A lysine in a loop of antibiotic biosynthesis monooxygenase from Erysipelothrix sits at the centre of this site, surrounded by both chains of an antibody Fv. All structures and binding effects described here come from computation, with nothing measured.

Target sequence: MLHKYKEIKRFEVTKDYSQIHMTNFMENSIVKGLPGFESIEMGLNSSNPDYDLVVISFTWESKEAFMNFKKSDAHLQSHKKRTPNPKILKYSATHFEVTDEWSQ

Starting Fv: VH: QVQLVESGGGVVRPGRSLRLSCAASGFTFSSFWMNWVRQAPGKGLEWVAYIKRNSNEKYYRDSVKGRFTISRDDSKNTLYLQMNSLRTEDTAVYYCARDVPGYDKNDNDYVGFDVWGLGTTVTVSS VL: DIVMTQSPLSLSVTPGEPASISCRSSQSLVEDDDIIFLDWYLQKPGHSPQLLIYLVSKRASGVPDRFSGSGSGTEYTLKISRVEAEDVGVYYCMQDSYLPTTFGQGTKLEIK

Modelled complex:
Amino acid sequence: MLHKYKEIKRFEVTKDYSQIHMTNFMENSIVKGLPGFESIEMGLNSSNPDYDLVVISFTWESKEAFMNFKKSDAHLQSHKKRTPNPKILKYSATHFEVTDEWSQ
Amino acid sequence: QVQLVESGGGVVRPGRSLRLSCAASGFTFSSFWMNWVRQAPGKGLEWVAYIKRNSNEKYYRDSVKGRFTISRDDSKNTLYLQMNSLRTEDTAVYYCARDVPGYDKNDNDYVGFDVWGLGTTVTVSS
Amino acid sequence: DIVMTQSPLSLSVTPGEPASISCRSSQSLVEDDDIIFLDWYLQKPGHSPQLLIYLVSKRASGVPDRFSGSGSGTEYTLKISRVEAEDVGVYYCMQDSYLPTTFGQGTKLEIK
């Protein structure tokens, strides 16, 4: 049985940018339709007065599917020689194997 | 053998123009992004400009925007830098460097500026 | 622009001894934990720069295993486990994650 694999991206953005960031990210994401990609979810936390937190969750059928995407030319090229976006104040990401889940 | 050779440097007065060329051999030039990097006498390395494969995107450091134009002719395996309105602060050795945009999952062939030319000297003085 | 700050700017090392050069970026170079376009270059006296390390820690072809790179976020380090006479020159870190591409100011390595 293959365990699902998830990546969580966290963006702290300026207050005037959270909706633009979420819309642009969803429209421009290259993962839709790739082998082994399952879903993308987005969340917003606006409680901090200085920034908004945008959280984006990716679910893959397996670690192999995730790693194949991460090593692809399309992914690597999208991360090199980027134009800085001053509206994005902070970024972090984590990824992990899903070992347990429950739903109704 | 993989090789880059720059030419076109010289001594000119401020306000004049020079065109640098970088001749590539030993690899498929059209598959690579290309950069110009300069080094003023006794100073460090300073990136100048790059051009993606197929000439579809170009970027310049702010101090040369509007004065320098990077271009490439893939049929001649040659990279160019047209330098107009030269200033004394443009005095440097100019290097071309190839840039590997892709990634090979087995070999990690994605590298930085893995091949550099020998450099050509540009001196701008009154 | 991302400023890359190297430390030390000059280093004098007895052959066979280790050396360490740090490079600090003015902002994080990571958008994704797996991909950081941070390179190290050596310029030997009278020569063009040559690639030593790419993607933080990967050695370029032909680079001896006494060279290693590490780091994340804003802090990066090049280590030479045993310095040899052929290692003399100026070392540069470079970030290529964001435009404009920027180099550190260089670290001159000399032999005592």
């Amino acid at each position: 049985m293959l365990h699902k694999y998830k990546e969580i991206k966290r963006f702290e953005v300026t207050k005037d940018y959270s909706q633009i960031h979420m819309t642009n990210f969803m429209e421009n994401s290259i993962v839709k339709g790739l082998p082994g990609f399952e879903s993308i979810e987005m969340g917003l936390n606006s409680s901090n007065p200085d920034y908004d937190l945008v959280v984006i969750s990716f679910t893959w059928e397996s670690k192999e599917a995730f790693m194949n995407f991460k090593k692809s030319d399309a992914h690597l090229q999208s991360h090199k020689k980027r134009t800085p976006n001053p509206k994005i104040l902070k970024y972090s990401a984590t990824h992990f194997e899903v070992t347990d889940e429950w739903s109704q | 053998q993989v090789q880059l050779v720059e030419s076109g440097g010289g001594v000119v007065r401020p306000g004049r123009s020079l065109r640098l060329s970088c001749a590539a051999s030993g690899f498929t030039f059209s598959s690579f992004w290309m950069n110009w990097v300069r080094q003023a006498p006794g100073k460090g390395l300073e990136w100048v400009a790059y051009i993606k494969r197929n000439s579809n995107e170009k970027y310049y450091r702010d101090s040369v925007k509007g004065r320098f134009t990077i271009s490439r002719d893939d049929s001649k395996n040659t990279l160019y830098l047209q330098m107009n309105s030269l200033r004394t602060e443009d005095t440097a050795v100019y290097y071309c460097a190839r840039d590997v945009p892709g990634y090979d999952k087995n070999d990690n062939d994605y590298v930085g500026f893995d091949v550099w030319g020998l450099g050509t000297t540009v001196t701008v003085s009154s | 622009d991302i400023v890359m700050t190297q430390s030390p700017l000059s280093l004098s090392v007895t052959p066979g001894e280790p050396a360490s050069i740090s490079c600090r970026s003015s902002q994080s170079l990571v958008e994704d934990d797996d991909i950081i376009f941070l390179d190290w270059y050596l310029q030997k006296p009278g020569h063009s720069p040559q690639l030593l390390i790419y993607l933080v820690s990967k050695r370029a072809s032909g680079v001896p295993d006494r060279f290693s790179g590490s780091g994340s976020g804003t802090e990066y380090t090049l280590k030479i486990s045993r310095v040899e006479a052929e290692d003399v020159g100026v070392y540069y870190c470079m970030q290529d994650s964001y435009l404009p591409t920027t180099f550190g100011q260089g670290t001159k390595l000399e032999i005592k």

Numbering runs sequentially along each chain, not by an antibody scheme. The central lysine, target K81, lies against heavy-chain W33 and Y50 and hydrogen-bonds to heavy-chain N35 and light-chain T101. Both it and target K80 form salt bridges with heavy-chain D99 and light-chain D96. Each step modifies the incumbent, the best design so far, and is compared with it.

Step 1, heavy-chain D107S + light-chain V30L, leaves predicted affinity about the same. Heavy-chain position 107 has no lasting contact with either side chain. Light-chain L30 loses the valine's faint touch on target Y91, while light-chain D32 gains a hydrogen bond to that tyrosine. The starting design remains the incumbent.

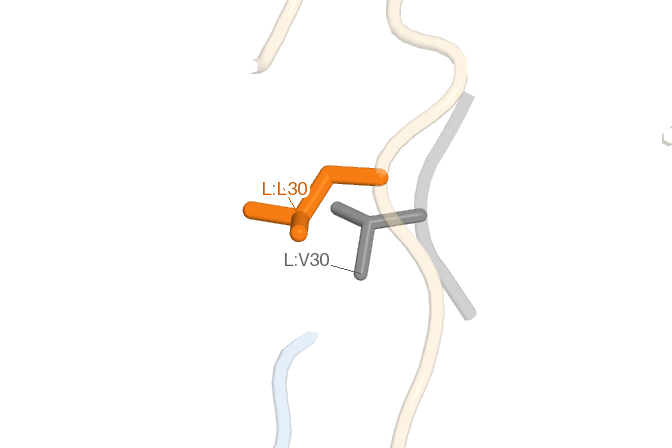
Light-chain V30L is shown with the old side chain gray and the new one orange; target residues, blue in these close-ups, are too distant to appear. In every panel, a dashed line is a polar contact in that particular model; the text counts only contacts that most of the models share.

In step 2, light-chain D34H + D96Y is predicted to bind worse. Light-chain D34 only grazes target H95, but D96 pairs with target K80 and K81 and shares a backbone hydrogen bond with K81. The variant cannot be placed reliably, so its contacts are unknown. A bulky, neutral ring beside the lysines is the likelier cause, though the substitutions are not separated.

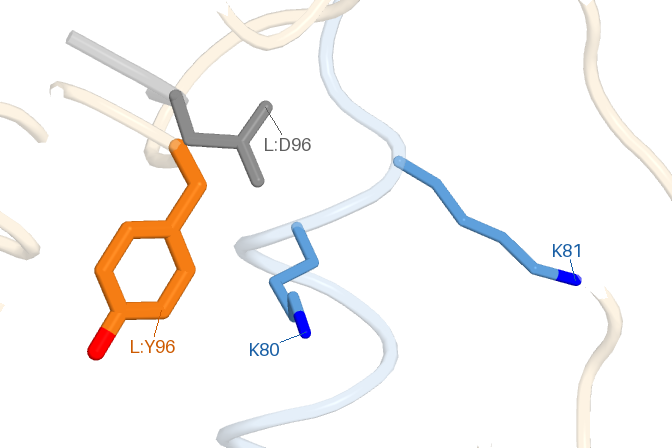
Light-chain D96Y is shown with target K80 and K81.

Step 3 makes light-chain D32K + L99E, and predicted affinity decreases. Light-chain D32 lightly touches target K9, H79 and Y91, while L99 rests against target K81 and bonds backbone to backbone with R82. No dependable structure emerges for the variant. A positive charge near target K9 could be unfavorable, as could the loss of leucine packing.

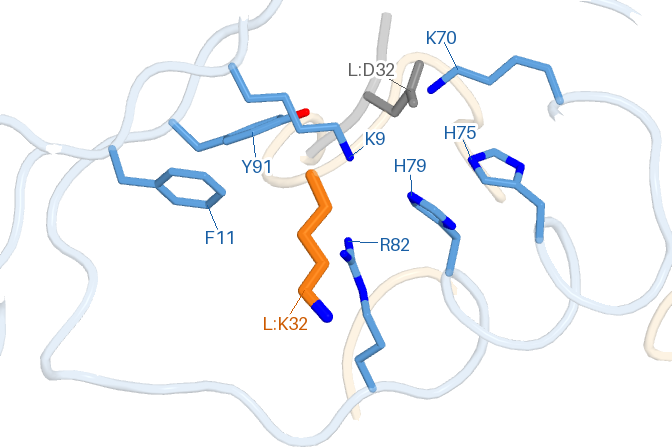
Light-chain D32K, laid onto the earlier design's pose, appears among target residues including K9, H79, R82 and Y91.

Heavy-chain D99W + Y103K, step 4, comes out behind in the prediction. Heavy-chain D99 is the other acid paired with target K80 and K81, and heavy-chain Y103 makes a backbone hydrogen bond to target D73. The new arrangement is uncertain, but tryptophan cannot supply a salt bridge. Together with step 2, this suggests that the lysines need their acidic partners.

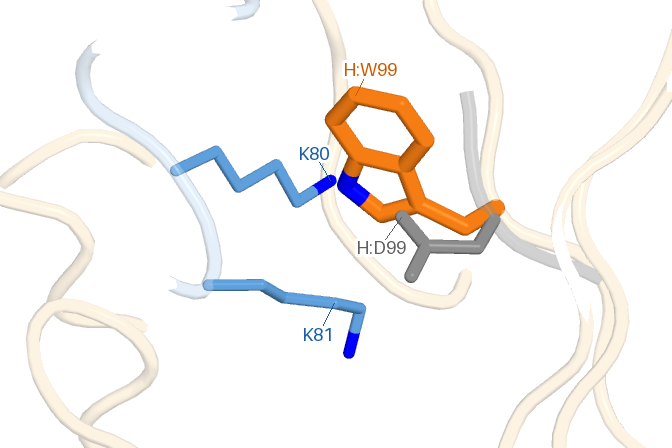
Heavy-chain D99W is overlaid on the earlier design's pose beside target K80 and K81.

With heavy-chain R53Q + P101V in step 5, predicted affinity increases. Both original residues only skim target Q77. Heavy-chain Q53 has no stable contact, whereas V101 packs against target L76, Q77 and K80 and makes a backbone hydrogen bond to Q77. Replacing proline frees a backbone NH and relaxes a conformational restriction, which may help CDR-H3 settle against the helix. The individual contributions are unresolved, and both substitutions carry forward.

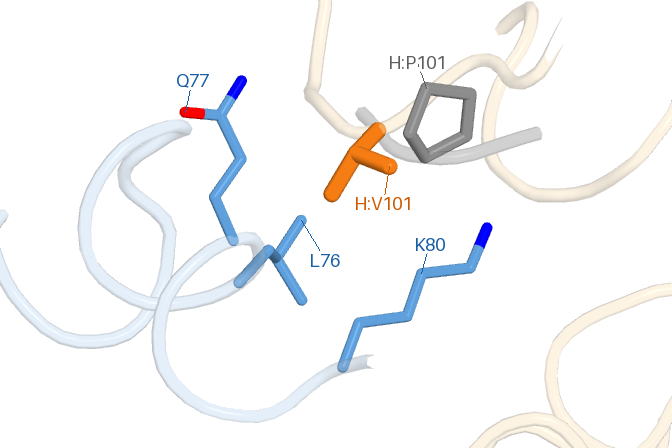
Heavy-chain P101V is shown with target L76, Q77 and K80.

Step 6, heavy-chain V100E + G102E, is predicted to bind worse than the new incumbent. Heavy-chain V100 just reaches target K80, and heavy-chain G102 lies at the edge of target D73 and L76. The variant has no trustworthy placement. A glutamate in place of glycine may crowd the helix or repel target D73.

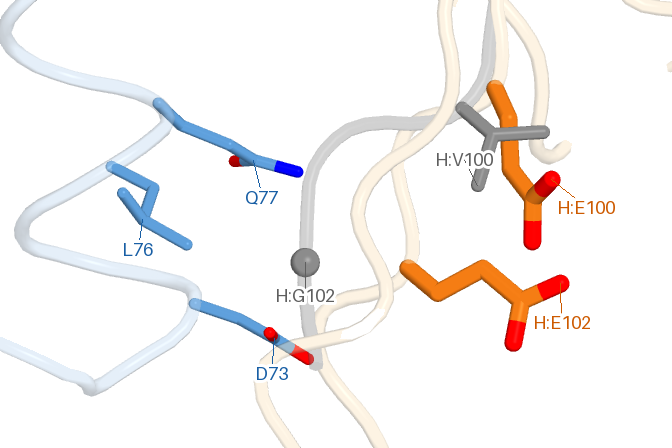
Heavy-chain V100E + G102E is shown with target D73, L76 and Q77.

Light-chain F37D, alone in step 7, comes out behind in the prediction. The phenylalanine lies across target L76, H79 and K80, offering a broad nonpolar face to a leucine, a histidine ring and a lysine's carbon chain. Although the variant's pose is unresolved, a small, charged aspartate seems a poor replacement for that surface.

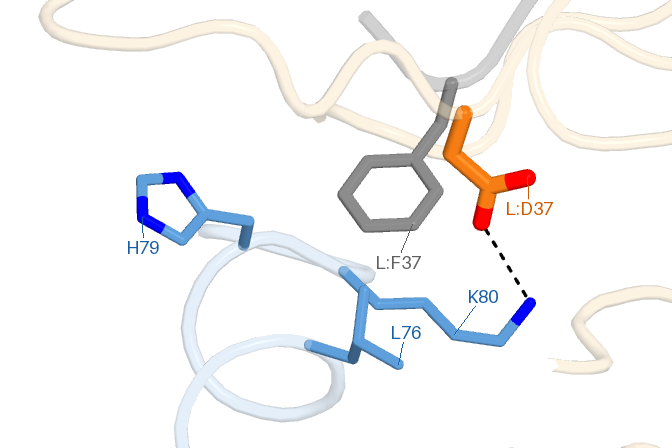
Light-chain F37D is shown beside target L76, H79 and K80.

Step 8 introduces heavy-chain V111L + light-chain Y98F, which is predicted to bind far better. Heavy-chain V111 only brushes target L76 and K80; the longer leucine packs against L76 and makes a backbone hydrogen bond to K80. Light-chain F98 keeps the tyrosine's contact with target R82 and adds P84. Nearby, light-chain E31 gains packing on target P84 and I88, and light-chain D32 a backbone hydrogen bond to target K9. In exchange, heavy-chain V101 gives up packing on target L76 and K80, and heavy-chain Y103 on L76. A closer nonpolar fit plausibly helps, though neither substitution can be credited alone. Both enter the incumbent.

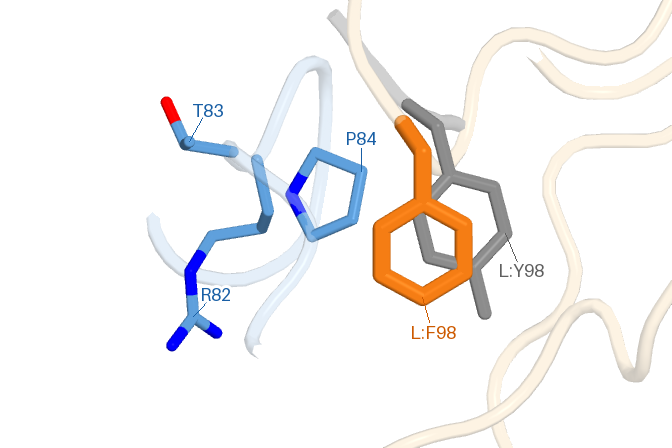
Light-chain Y98F is shown with target R82, T83 and P84.

In step 9, heavy-chain F113S + light-chain E31Y, predicted affinity decreases sharply. Light-chain E31 fits against target P84, N85 and I88 and hydrogen-bonds to the N85 backbone. Tyrosine contacts target R82 and I88 without that bond. Heavy-chain S113 loses a marginal contact with target K81, and heavy-chain L111 loses its hold on target L76 and K80, so the cost may arise in either chain.

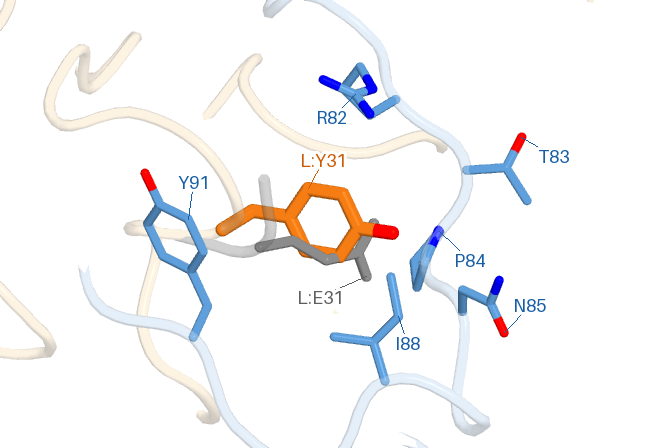
Light-chain E31Y appears among target residues including R82, P84, N85 and I88.

Light-chain E31L + F37D, step 10, comes out far behind in the prediction. Light-chain L31 packs only against target R82, giving up the glutamate's loop contacts. Light-chain D37 trades aromatic packing for a salt bridge to target K80, while the bridge between light-chain D33 and target K9 disappears. The new charge pair apparently cannot make up for these losses.

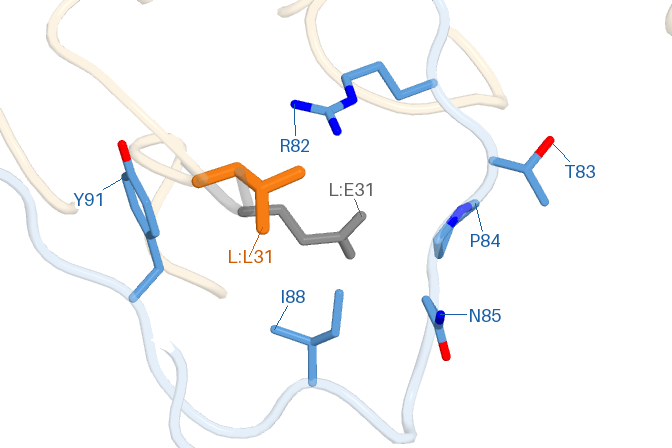
Light-chain E31L is shown with target R82, T83, P84, N85, I88 and Y91.

Step 11, heavy-chain G112E + light-chain E31R, is predicted to bind far worse. Heavy-chain G112 is in slight contact with target K80 and may have little room for a side chain. Light-chain R31 reverses the charge near target R82 and cannot accept a hydrogen bond from the N85 backbone as glutamate can. Without a reliable model of the variant, both explanations are tentative.

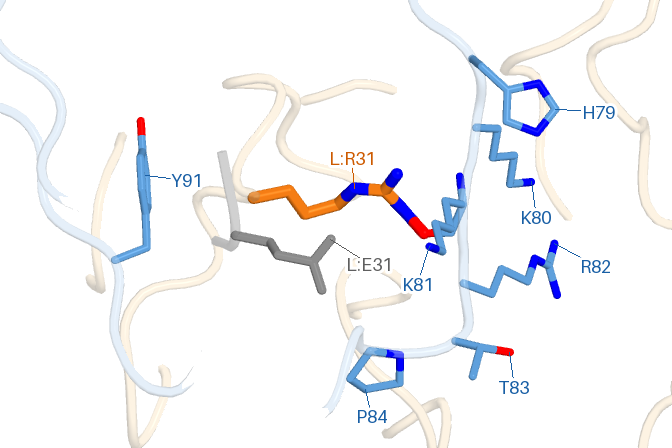
Light-chain E31R is shown with target H79 through P84 and Y91.

For heavy-chain V100Y + light-chain E31I in step 12, predicted affinity decreases greatly. Despite its size, heavy-chain Y100 makes only glancing contacts, adding target D73 and Q77 to the valine's K80. Light-chain I31 sits against target H79 and R82 instead of P84, N85 and I88. Backbone hydrogen bonds from heavy-chain L111 and light-chain D32 also go, although D32 gains a salt bridge to target K9. Losing the glutamate's fit is again a plausible contributor.

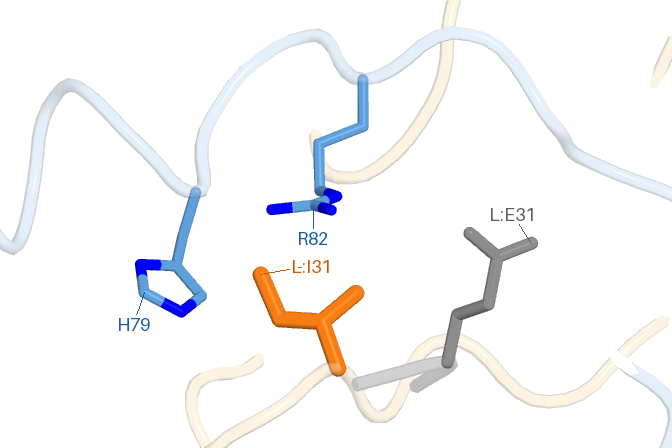
Light-chain E31I is shown with target H79 and R82, with the old binder laid onto the new pose.

Step 13 makes heavy-chain F113H + light-chain D33N and comes out far behind in the prediction. In the incumbent, light-chain D33 forms salt bridges with target K9 and K70 and a hydrogen bond to H75, despite lying near the acidic E7. Asparagine keeps the packing on target H79 and the backbone bond to Y91, and hydrogen-bonds to H79, but loses the bridges and the H75 contacts. The side chains are similar in shape, which points toward charge. However, heavy-chain H113 also loses a faint contact with target K81, and light-chain E31 loses packing on target P84 and N85, so charge is not isolated.

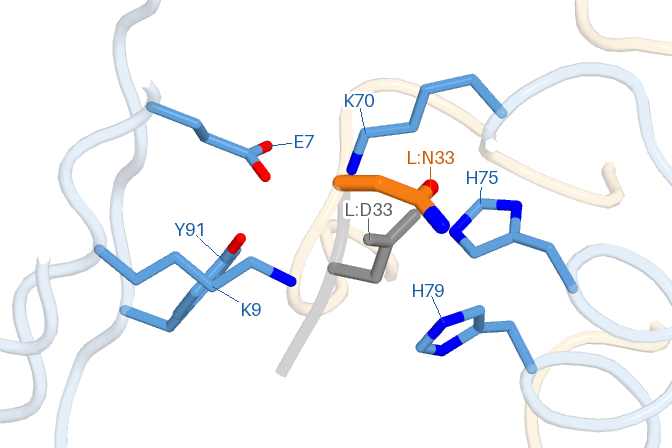
Light-chain D33N is shown with target E7, K9, K70, H75, H79 and Y91.

Heavy-chain Y110Q, step 14, is predicted to bind better. The tyrosine, which lies against target K80 in the starting design, has no persistent contact in the incumbent, and glutamine makes none either. Direct contacts therefore do not explain the gain. Elsewhere, heavy-chain V101 and Y103 regain packing on target K80 and L76, respectively, and heavy-chain D104 adds a backbone hydrogen bond to target D73, while heavy-chain L111 loses its bond to K80. The smaller residue may let CDR-H3 reseat itself. This variant becomes the incumbent.

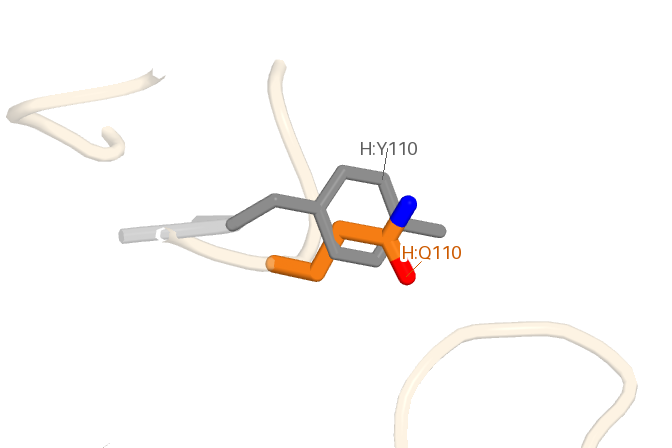
Heavy-chain Y110Q is shown with no target residue near enough to draw.

In step 15, heavy-chain Y50R + L111D, predicted affinity decreases steeply. Heavy-chain Y50 flanks target K81, and heavy-chain L111 covers target L76. The variant's binding geometry is uncertain, but both substitutions look mismatched: one puts a positive charge beside a lysine, the other an acid against a leucine.

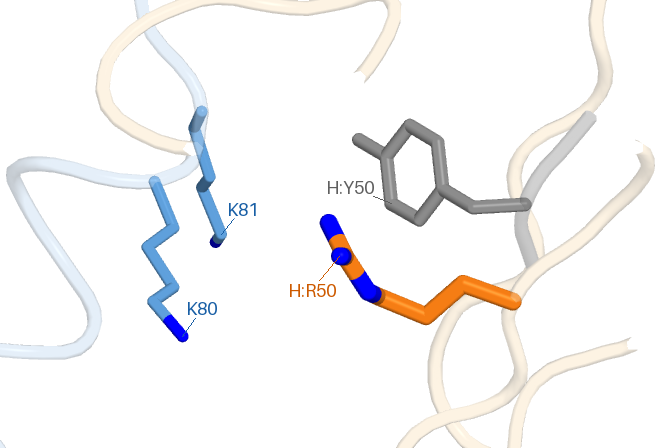
Heavy-chain Y50R is shown beside target K80 and K81.

Step 16, light-chain E31W alone, is predicted to bind far worse. Tryptophan retains packing on target I88 but loses P84 and N85, including the hydrogen bond, and light-chain I35 no longer packs against target H79. Here the cost belongs to light-chain position 31. Variants carrying tyrosine, leucine, arginine or isoleucine there also fall far behind, consistent with a need for glutamate's reach and hydrogen-bond acceptor.

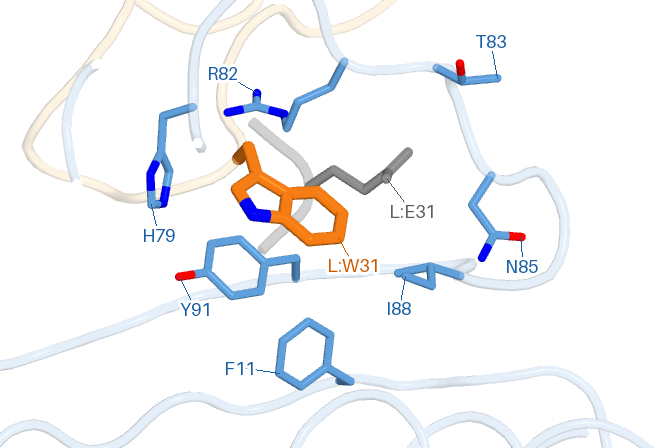
Light-chain E31W appears among target residues including H79, R82, N85 and I88.

Heavy-chain K105R + light-chain F37N, step 17, comes out behind in the prediction. Heavy-chain R105 loses the lysine's slight contact with target D73. Light-chain N37 hydrogen-bonds to the backbone of target H79 and still meets K80, but lacks the ring's packing on L76 and H79. Light-chain D34 gains a hydrogen bond to target Y91. As with aspartate at light-chain position 37, new polar contacts seem not to repay the lost aromatic surface.

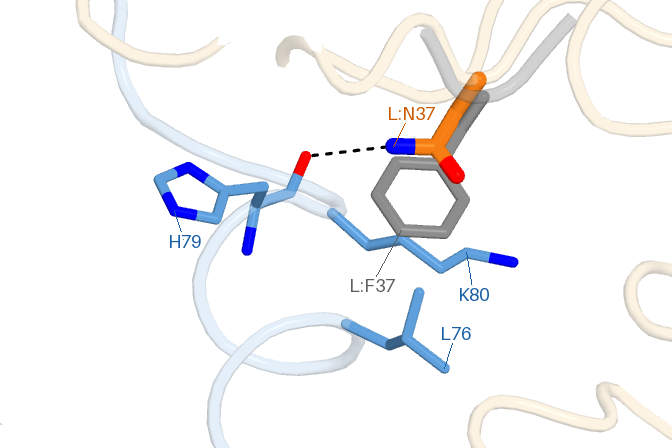
Light-chain F37N is shown with target L76, H79 and K80.

The best design overall is the incumbent from step 14, carrying heavy-chain R53Q + P101V + Y110Q + V111L and light-chain Y98F. It is predicted to bind far better than the start, and its interface is modelled with confidence.

Final Fv: VH: QVQLVESGGGVVRPGRSLRLSCAASGFTFSSFWMNWVRQAPGKGLEWVAYIKQNSNEKYYRDSVKGRFTISRDDSKNTLYLQMNSLRTEDTAVYYCARDVVGYDKNDNDQLGFDVWGLGTTVTVSS VL: DIVMTQSPLSLSVTPGEPASISCRSSQSLVEDDDIIFLDWYLQKPGHSPQLLIYLVSKRASGVPDRFSGSGSGTEYTLKISRVEAEDVGVYYCMQDSFLPTTFGQGTKLEIK

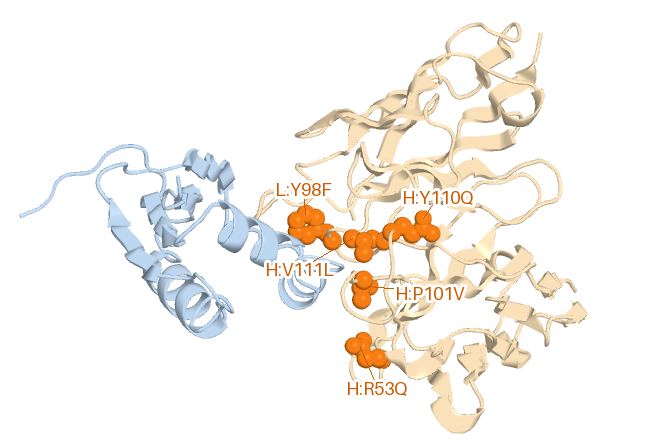
The whole final complex shows the target in pale blue and the binder in pale orange, with side chains that differ from the start as orange spheres.

The predictions favor a binder that meets target K80 and K81 with acids, heavy-chain D99 and light-chain D96, and flanks them with aromatics, heavy-chain W33 and Y50. Along the helix around target L76, they favor nonpolar side chains: heavy-chain V101 and L111 and light-chain F37. The loop from target R82 to I88 suits light-chain F98 and E31, while target K9 and K70 suit the acid at light-chain D33. Single substitutions support light-chain E31 and F37 and the apparently indirect benefit of heavy-chain Q110; the other preferences rest on paired substitutions or modelled contacts. The predictions argue against removing the acids that face target lysines, adding positive charge beside those lysines, replacing light-chain E31 with a hydrophobic or basic residue, and exchanging nonpolar packing near target L76 for polar contacts.